User: The target is a DUF1330 domain-containing protein from Alphaproteobacteria.

Target sequence: MKAIVFFLAFLVAAKLGYQEYLFRIAAQDAMIAAYRDRAAQACQKDSRGVLLGISPLSWSNPASIRLQIGKGGVDVYFWQVDDERWAARYRNPYLLLSAGQRNGSVHCEYDIVNAQASITRM

Starting minibinder: PIISFRDFKRILKRIKKHDPEAYIVKQRLRKKFREQIKEQIEDFKKLVKKIIPYLKKKGASKKIIKKIIRIVKRFFKIMKKAAA

Backbone model:
Amino acid sequence: MKAIVFFLAFLVAAKLGYQEYLFRIAAQDAMIAAYRDRAAQACQKDSRGVLLGISPLSWSNPASIRLQIGKGGVDVYFWQVDDERWAARYRNPYLLLSAGQRNGSVHCEYDIVNAQASITRM
Amino acid sequence: PIISFRDFKRILKRIKKHDPEAYIVKQRLRKKFREQIKEQIEDFKKLVKKIIPYLKKKGASKKIIKKIIRIVKRFFKIMKKAAA
């Protein structure tokens, strides 16, 4: 009795975990598809790319695009929820476009909420 | 990182309501979420249909079996409500 209950609970948890994983992939793909062109155009307009030696056309065909929730480079702890920058650090959705550079890769962070791009070196 | 459908709904609320792309994404993922809930319910029904005869064969009482069925029915009602 107890062993079969634990086995069934494990199978249910595994199924739920697998479906959550599939949903996260679908959400990422949907957001990337919806905002890819806007992000590329915004990244092309950022002059910092040219200063770092990145062709603006590289953003139209990036090496990778990822959806990220929150961004780095904001000095706010997760318990400081009243800070005006908290959403930018922990909640806002970003598209990260990679220019395909090897060491010292350059990325463009597109803020979907504010429709703004920011180029950073990783 | 994205961790759940609730977190994703919160993210979409941060996007301005005039953005037609956000609306399309929201509806698409709502449909996906509802489909996943329906699949989970069907898979669990199949599992329960296999387990009840096994429990009867092992001598589980009718009271225990009825309690299990009642719990499963409540769980399905909650899942269907969440999918609506």
């Amino acid at each position: 009795m107890k062993a079969i209950v634990f086995f069934l609970a494990f199978l249910v948890a595994a199924k739920l975990g697998y479906q959550e994983y599939l949903f996260r992939i679908a959400a990422q793909d949907a957001m990337i598809a919806a905002y890819r062109d806007r992000a590329a155009q915004a990244c092309q307009k950022d002059s910092r790319g040219v200063l770092l030696g990145i062709s603006p056309l590289s953003w139209s065909n990036p090496a990778s695009i990822r959806l990220q929730i929150g961004k780095g480079g904001v000095d706010v702890y997760f318990w400081q929820v009243d800070d005006e920058r908290w959403a930018a650090r922990y909640r806002n959705p970003y598209l990260l476009l990679s220019a395909g550079q090897r060491n010292g890769s350059v990325h463009c962070e597109y803020d979907i909420v504010n429709a703004q791009a920011s180029i950073t070196r990783m | 990182p994205i961790i759940s459908f609730r977190d994703f709904k919160r993210i979409l609320k941060r996007i301005k309501k005039h953005d037609p792309e956000a609306y399309i994404v929201k509806q698409r993922l709502r449909k996906k979420f509802r489909e996943q809930i329906k699949e989970q319910i069907e898979d669990f029904k199949k599992l329960v249909k296999k387990i009840i005869p096994y429990l009867k064969k092992k001598g589980a009482s009718k009271k225990i079996i009825k309690k299990i069925i009642r719990i499963v029915k409540r769980f399905f009602k909650i899942m269907k409500k969440a999918a609506a």

Expert: All structures and outcomes here are model predictions, untested by experiment.

User: How does the binder fare with P1I and D19W?

Expert: It is predicted to fare worse. The binder's N-terminal Pro1 has no steady contact, but its loop residue Asp19 hydrogen-bonds to target Tyr35 and forms a salt bridge with Arg38. Tryptophan cannot supply that charge, which may explain why no reliable pose emerges.

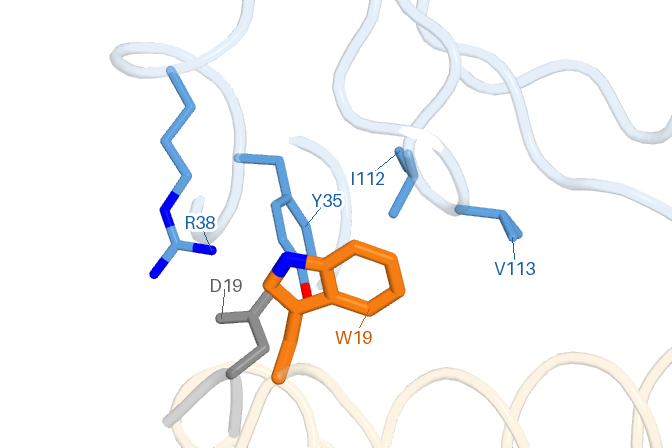
D19W beside target Tyr35 and Arg38, with the old side chain gray, the new one orange and target residues blue. Each close-up shows one of several predicted models, with close polar atoms joined by dashes; only those that persist from model to model count as bonds in the text.

User: Would I3W with I64E be preferred over the start?

Expert: Yes, predicted binding improves, and this becomes the working design. In helix 1, Ile3 only grazes target Arg24, whereas the larger Trp3 lies against Arg24, Ala27, Leu67 and Ile69 and makes a backbone hydrogen bond to Glu20. In helix 3, Glu64 reaches target Met1, where Ile64 had no steady contact. Either swap could contribute.

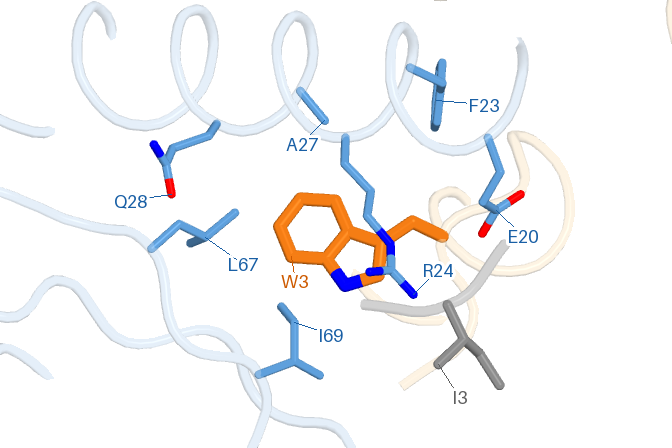
I3W among target Glu20, Arg24, Ala27, Leu67 and Ile69.

User: Are R14N, Q36S and F75M bad news for binding?

Expert: Yes, they are predicted to hurt, leaving the pose uncertain. Arg14 in helix 1 rests on target Ala87 and Arg91 and hydrogen-bonds to Asn92. Gln36 in helix 2 bonds to target Gln19, and Phe75 in helix 3 touches Val12 and Leu16. The shorter asparagine and serine may not reach their partners.

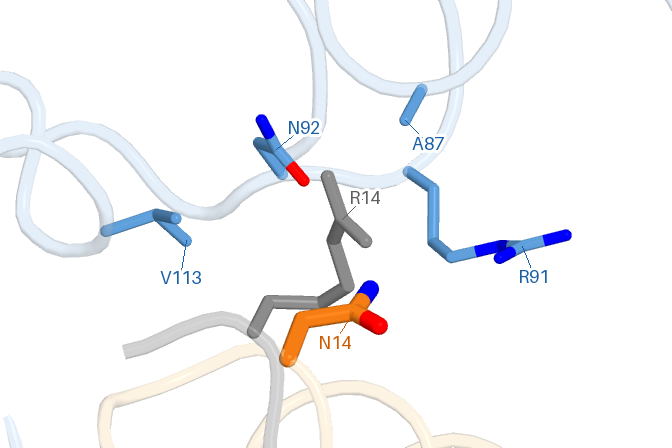
R14N near target Ala87, Arg91 and Asn92.

User: Should I71A with F75L count as a gain of binding?

Expert: No, predicted binding is about level, so the working design stays. Position 71 in helix 3 has no steady contact either way. Leu75 loses the phenylalanine's hold on target Val12 and Leu16, suggesting that contact is dispensable.

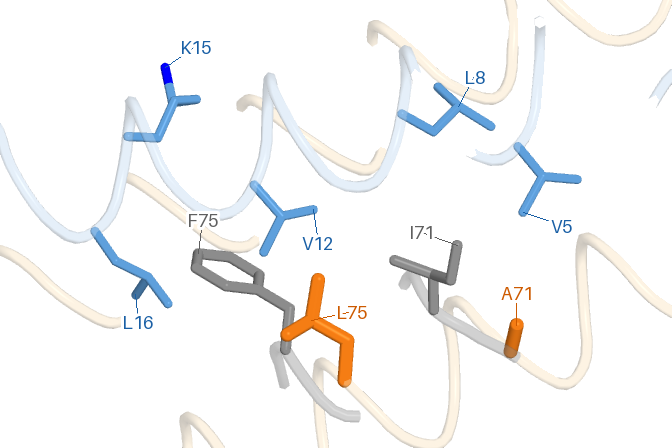
F75L and I71A with target Leu8, Val12 and Leu16.

User: How do W3I, F33H and I71A compare with the working design?

Expert: They fare better in the prediction, and all are carried forward. Restored Ile3 gives up the tryptophan's packing and merely brushes target Glu20. In helix 2, Phe33 lay against target Gln19 and Phe23, while His33 just skims Phe23, and Ala71 stays off the interface. Binder Arg28 newly meets target Ala30, but the contacts do not clearly explain the gain.

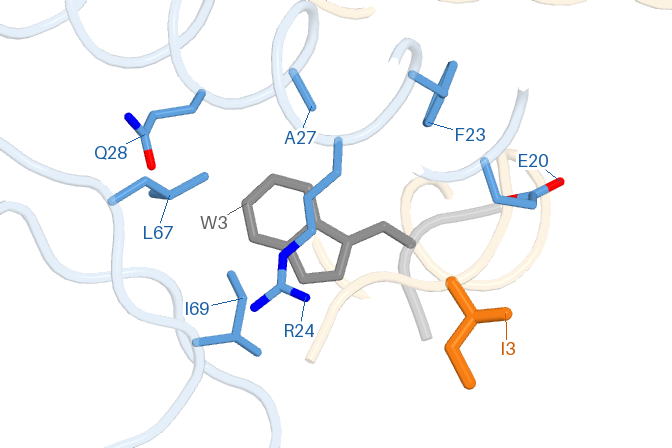
W3I beside target Glu20, Arg24, Leu67 and Ile69.

User: Would D19N with Q40L be preferred?

Expert: No, the working design is predicted to bind far better, and the variant finds no dependable pose. Asn19 lacks the charge that paired with target Arg38. In helix 2, Gln40 touches target Leu16 and hydrogen-bonds to Gln19, a bond leucine's side chain cannot make. Both losses may matter.

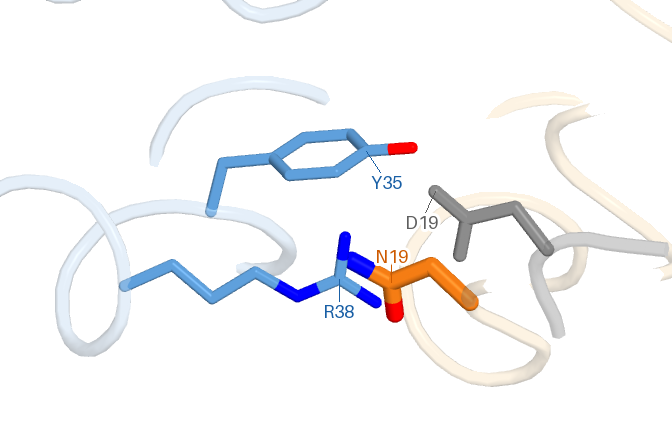
D19N laid onto the earlier design's pose, beside target Tyr35 and Arg38.

User: Is F5V with R14Y bad news?

Expert: Yes, predicted binding falls sharply, with no settled placement. Phe5 in helix 1 lies against target Phe23, and valine offers much less surface. A rigid tyrosine may also fail to copy Arg14's reach to target Asn92.

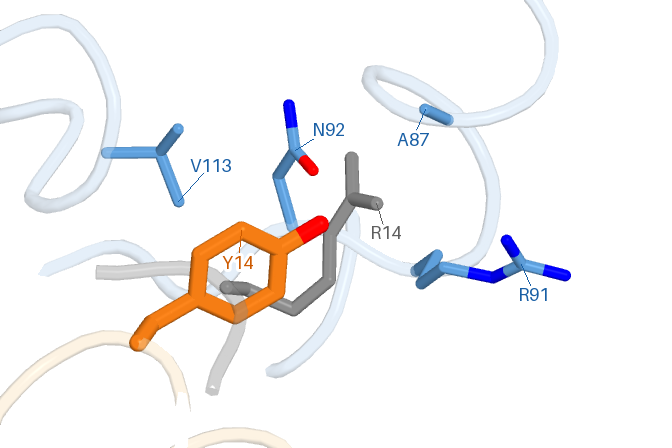
R14Y near target Ala87, Arg91 and Asn92.

User: Does S4T with L29I gain binding?

Expert: No, it loses heavily in the model, and the pose is unresolved. Ser4 in helix 1 makes a backbone hydrogen bond to target Glu20, and Leu29 in helix 2 fits against Phe23, Ala26 and Ala27. Both replacements branch near the backbone, which may disturb the helices or their fit.

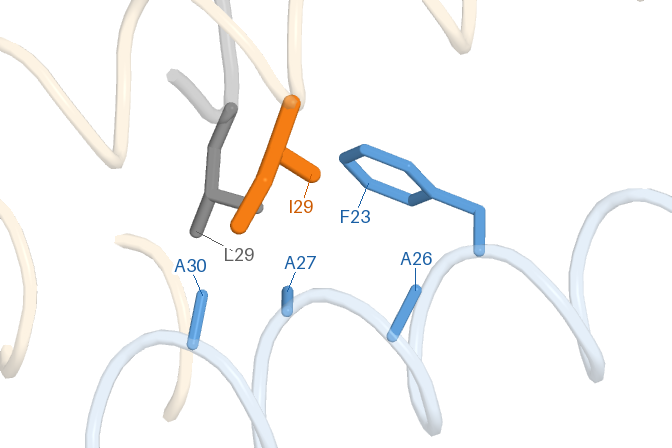
L29I against target Phe23, Ala26 and Ala27.

User: How does L12I with Q36D fare?

Expert: Far worse by prediction, with no convincing pose. Leu12 in helix 1 only brushes target Met31, but Gln36 is hydrogen-bonded to target Gln19, including its backbone. Aspartate is shorter and lacks the amide donor, so it is the likelier cause.

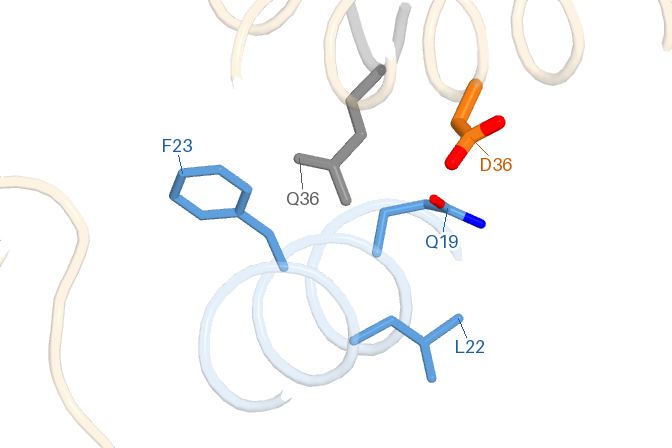
Q36D near target Gln19, Leu22 and Phe23.

User: Would I3N with L29W be preferred?

Expert: No, the working design is expected to bind much better, and the variant cannot be placed reliably. Ile3 has little contact to lose, only a graze of target Glu20. Tryptophan may be too bulky for Leu29's seat on target Phe23, Ala26 and Ala27.

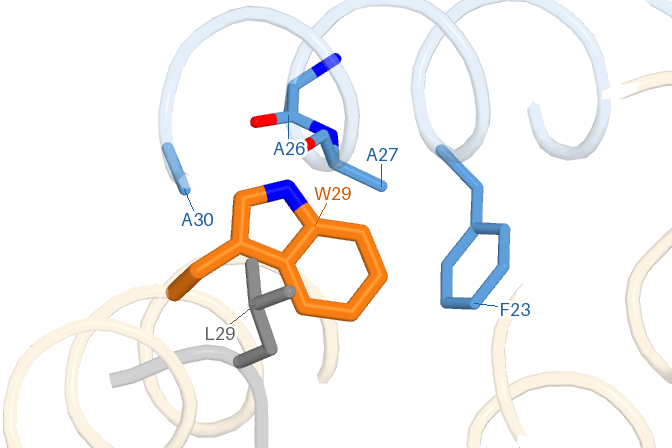
L29W against target Phe23, Ala26 and Ala27.

User: Are I3K and S4L bad news?

Expert: Yes, the predicted loss is large and the pose uncertain. Both positions sit by target Glu20. Ser4 bonds to it through the backbone, which leucine retains, so the contacts offer no clear explanation, though added bulk might crowd the start of the helix.

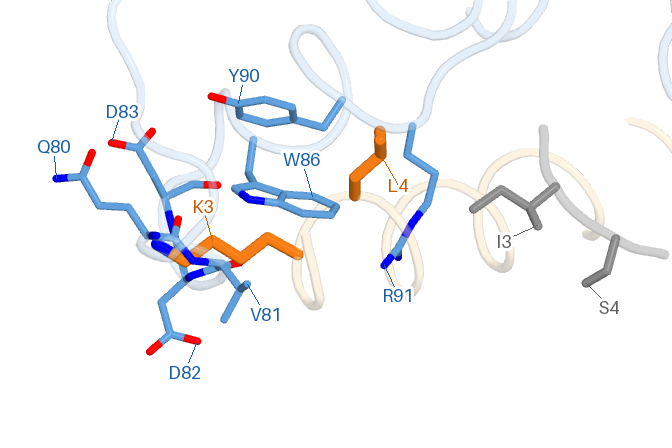
S4L and I3K laid onto the earlier design's pose, with target Asp82, Asp83, Trp86 and Tyr90.

User: Do E21D, R28K and K32E gain binding?

Expert: No, they lose a great deal of predicted binding, and no firm pose remains. Along helix 2, Glu21 leans on target Tyr35, Arg28 on Ala30 and Lys32 on Ala26. These are packing contacts, so side-chain length may matter even where charge is preserved.

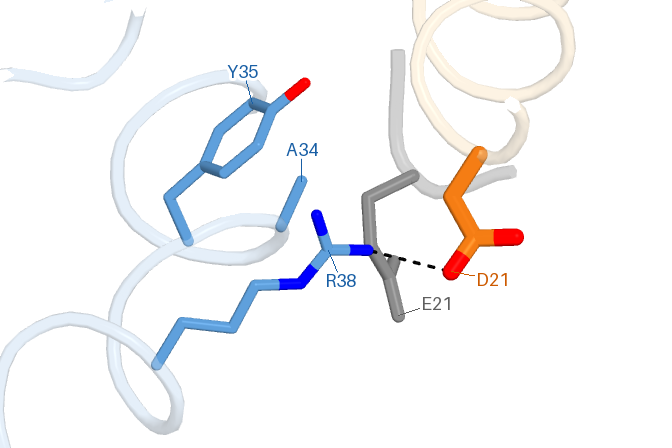
E21D near target Ala34, Tyr35 and Arg38.

User: How does F5R with R14E fare?

Expert: Far worse, the model predicts. Arg5 still touches target Phe23 and adds a salt bridge to Glu20, while Glu14 trades the Asn92 hydrogen bond for a salt bridge to Arg91. However, the pose shifts: binder Ile15 leaves target Pro93, and binder Glu21 and Ala22 lose their contacts with Tyr35. The new charge pairs apparently cannot compensate.

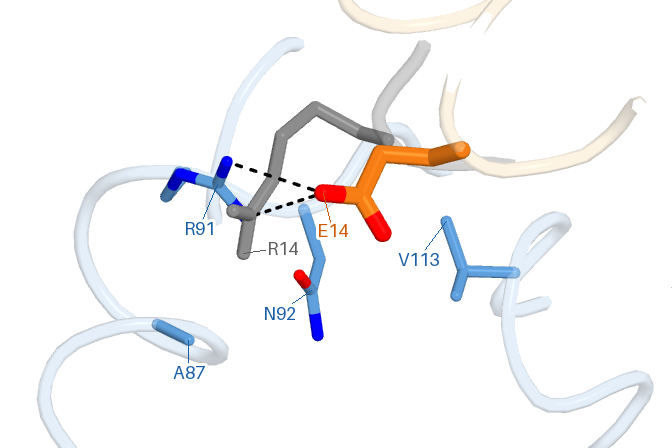
R14E near target Ala87, Arg91 and Asn92.

User: Would L29V with Q36R be preferred?

Expert: No, the working design has the better predicted binding. The smaller Val29 keeps target Phe23 and Ala27 but loses Ala26. Arg36 gains a salt bridge to target Glu20 and touches Phe23, yet forfeits the hydrogen bonds to Gln19. Either loss could outweigh the gains.

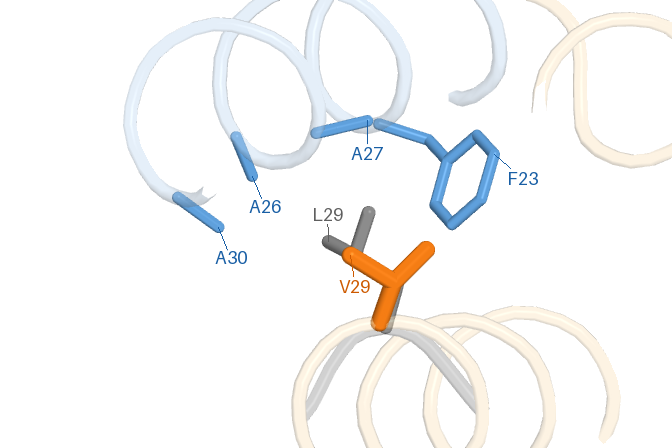
L29V against target Phe23, Ala26 and Ala27.

User: Is I37V with Q40D bad news?

Expert: No, predicted binding improves greatly, and both swaps join the working design. Position 37 in helix 2 has no steady contact before or after. Asp40 gives up target Leu16 but keeps the Gln19 hydrogen bond and adds a salt bridge to Lys15. Binder Pro1 and Ile2 also gain contacts at target Glu20. The added charge is a plausible cause, though it is not tried alone.

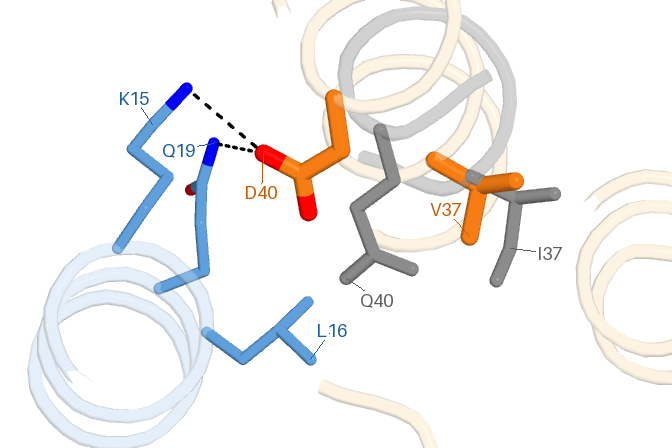
Q40D and I37V with target Lys15, Leu16 and Gln19.

User: Do L12W, E21V and L29V gain binding?

Expert: No, predicted binding drops steeply, leaving no trustworthy pose. Leu12 now rests on target Met31, where tryptophan may be too large. The valines may be too short to cover target Tyr35 as Glu21 does, or Ala26 as Leu29 does.

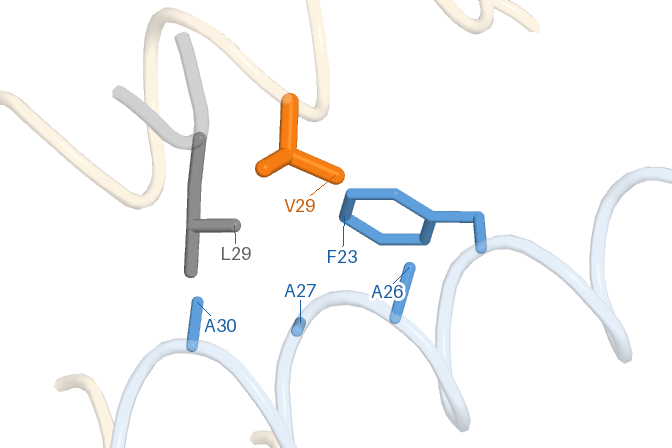
L29V beside target Phe23, Ala26, Ala27 and Ala30.

User: Which design is best overall, and what does this target want?

Expert: The design from step 15, carrying F33H, I37V, Q40D, I64E and I71A, has a confidently modelled interface and is predicted to bind far better than the start.

Its sequence: PIISFRDFKRILKRIKKHDPEAYIVKQRLRKKHREQVKEDIEDFKKLVKKIIPYLKKKGASKKEIKKIIRAVKRFFKIMKKAAA

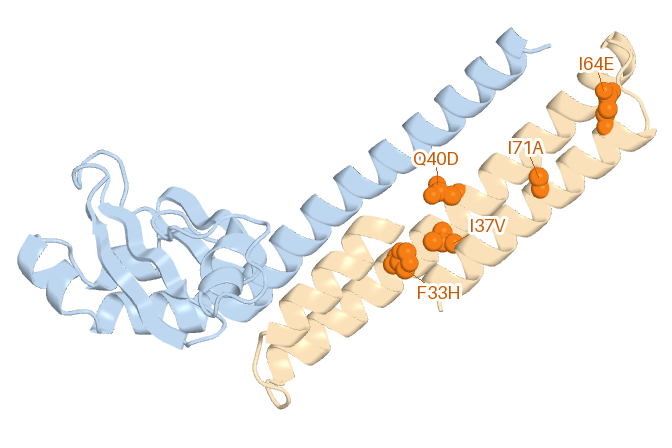
The whole final complex, with the target pale blue, the binder pale orange and side chains that differ from the start as orange spheres.

The predictions favor hydrophobic side chains along the target's helix: binder Phe5, Phe8, Leu12, Val25 and Leu29 cover the stretch from Phe23 to Met31, while Phe44, Leu47, Ile51, Tyr54 and Leu55 follow it from Leu16 back to Met1. Binder Ile11 and Ile15 meet the patch around target Pro93.

They also favor well-placed polar groups: binder Glu39, Asp40 and Asp43 around target Lys15, Gln36 at Gln19, Asp19 at Tyr35 and Arg38, Arg14 at Asn92, and a small Ser4 at Glu20.

They disfavor removing the charge at binder position 19, reshaping Leu29, replacing Arg14 or Gln36, and adding salt bridges at the expense of existing fit. Because every swap comes with others, these preferences for single positions remain inferences.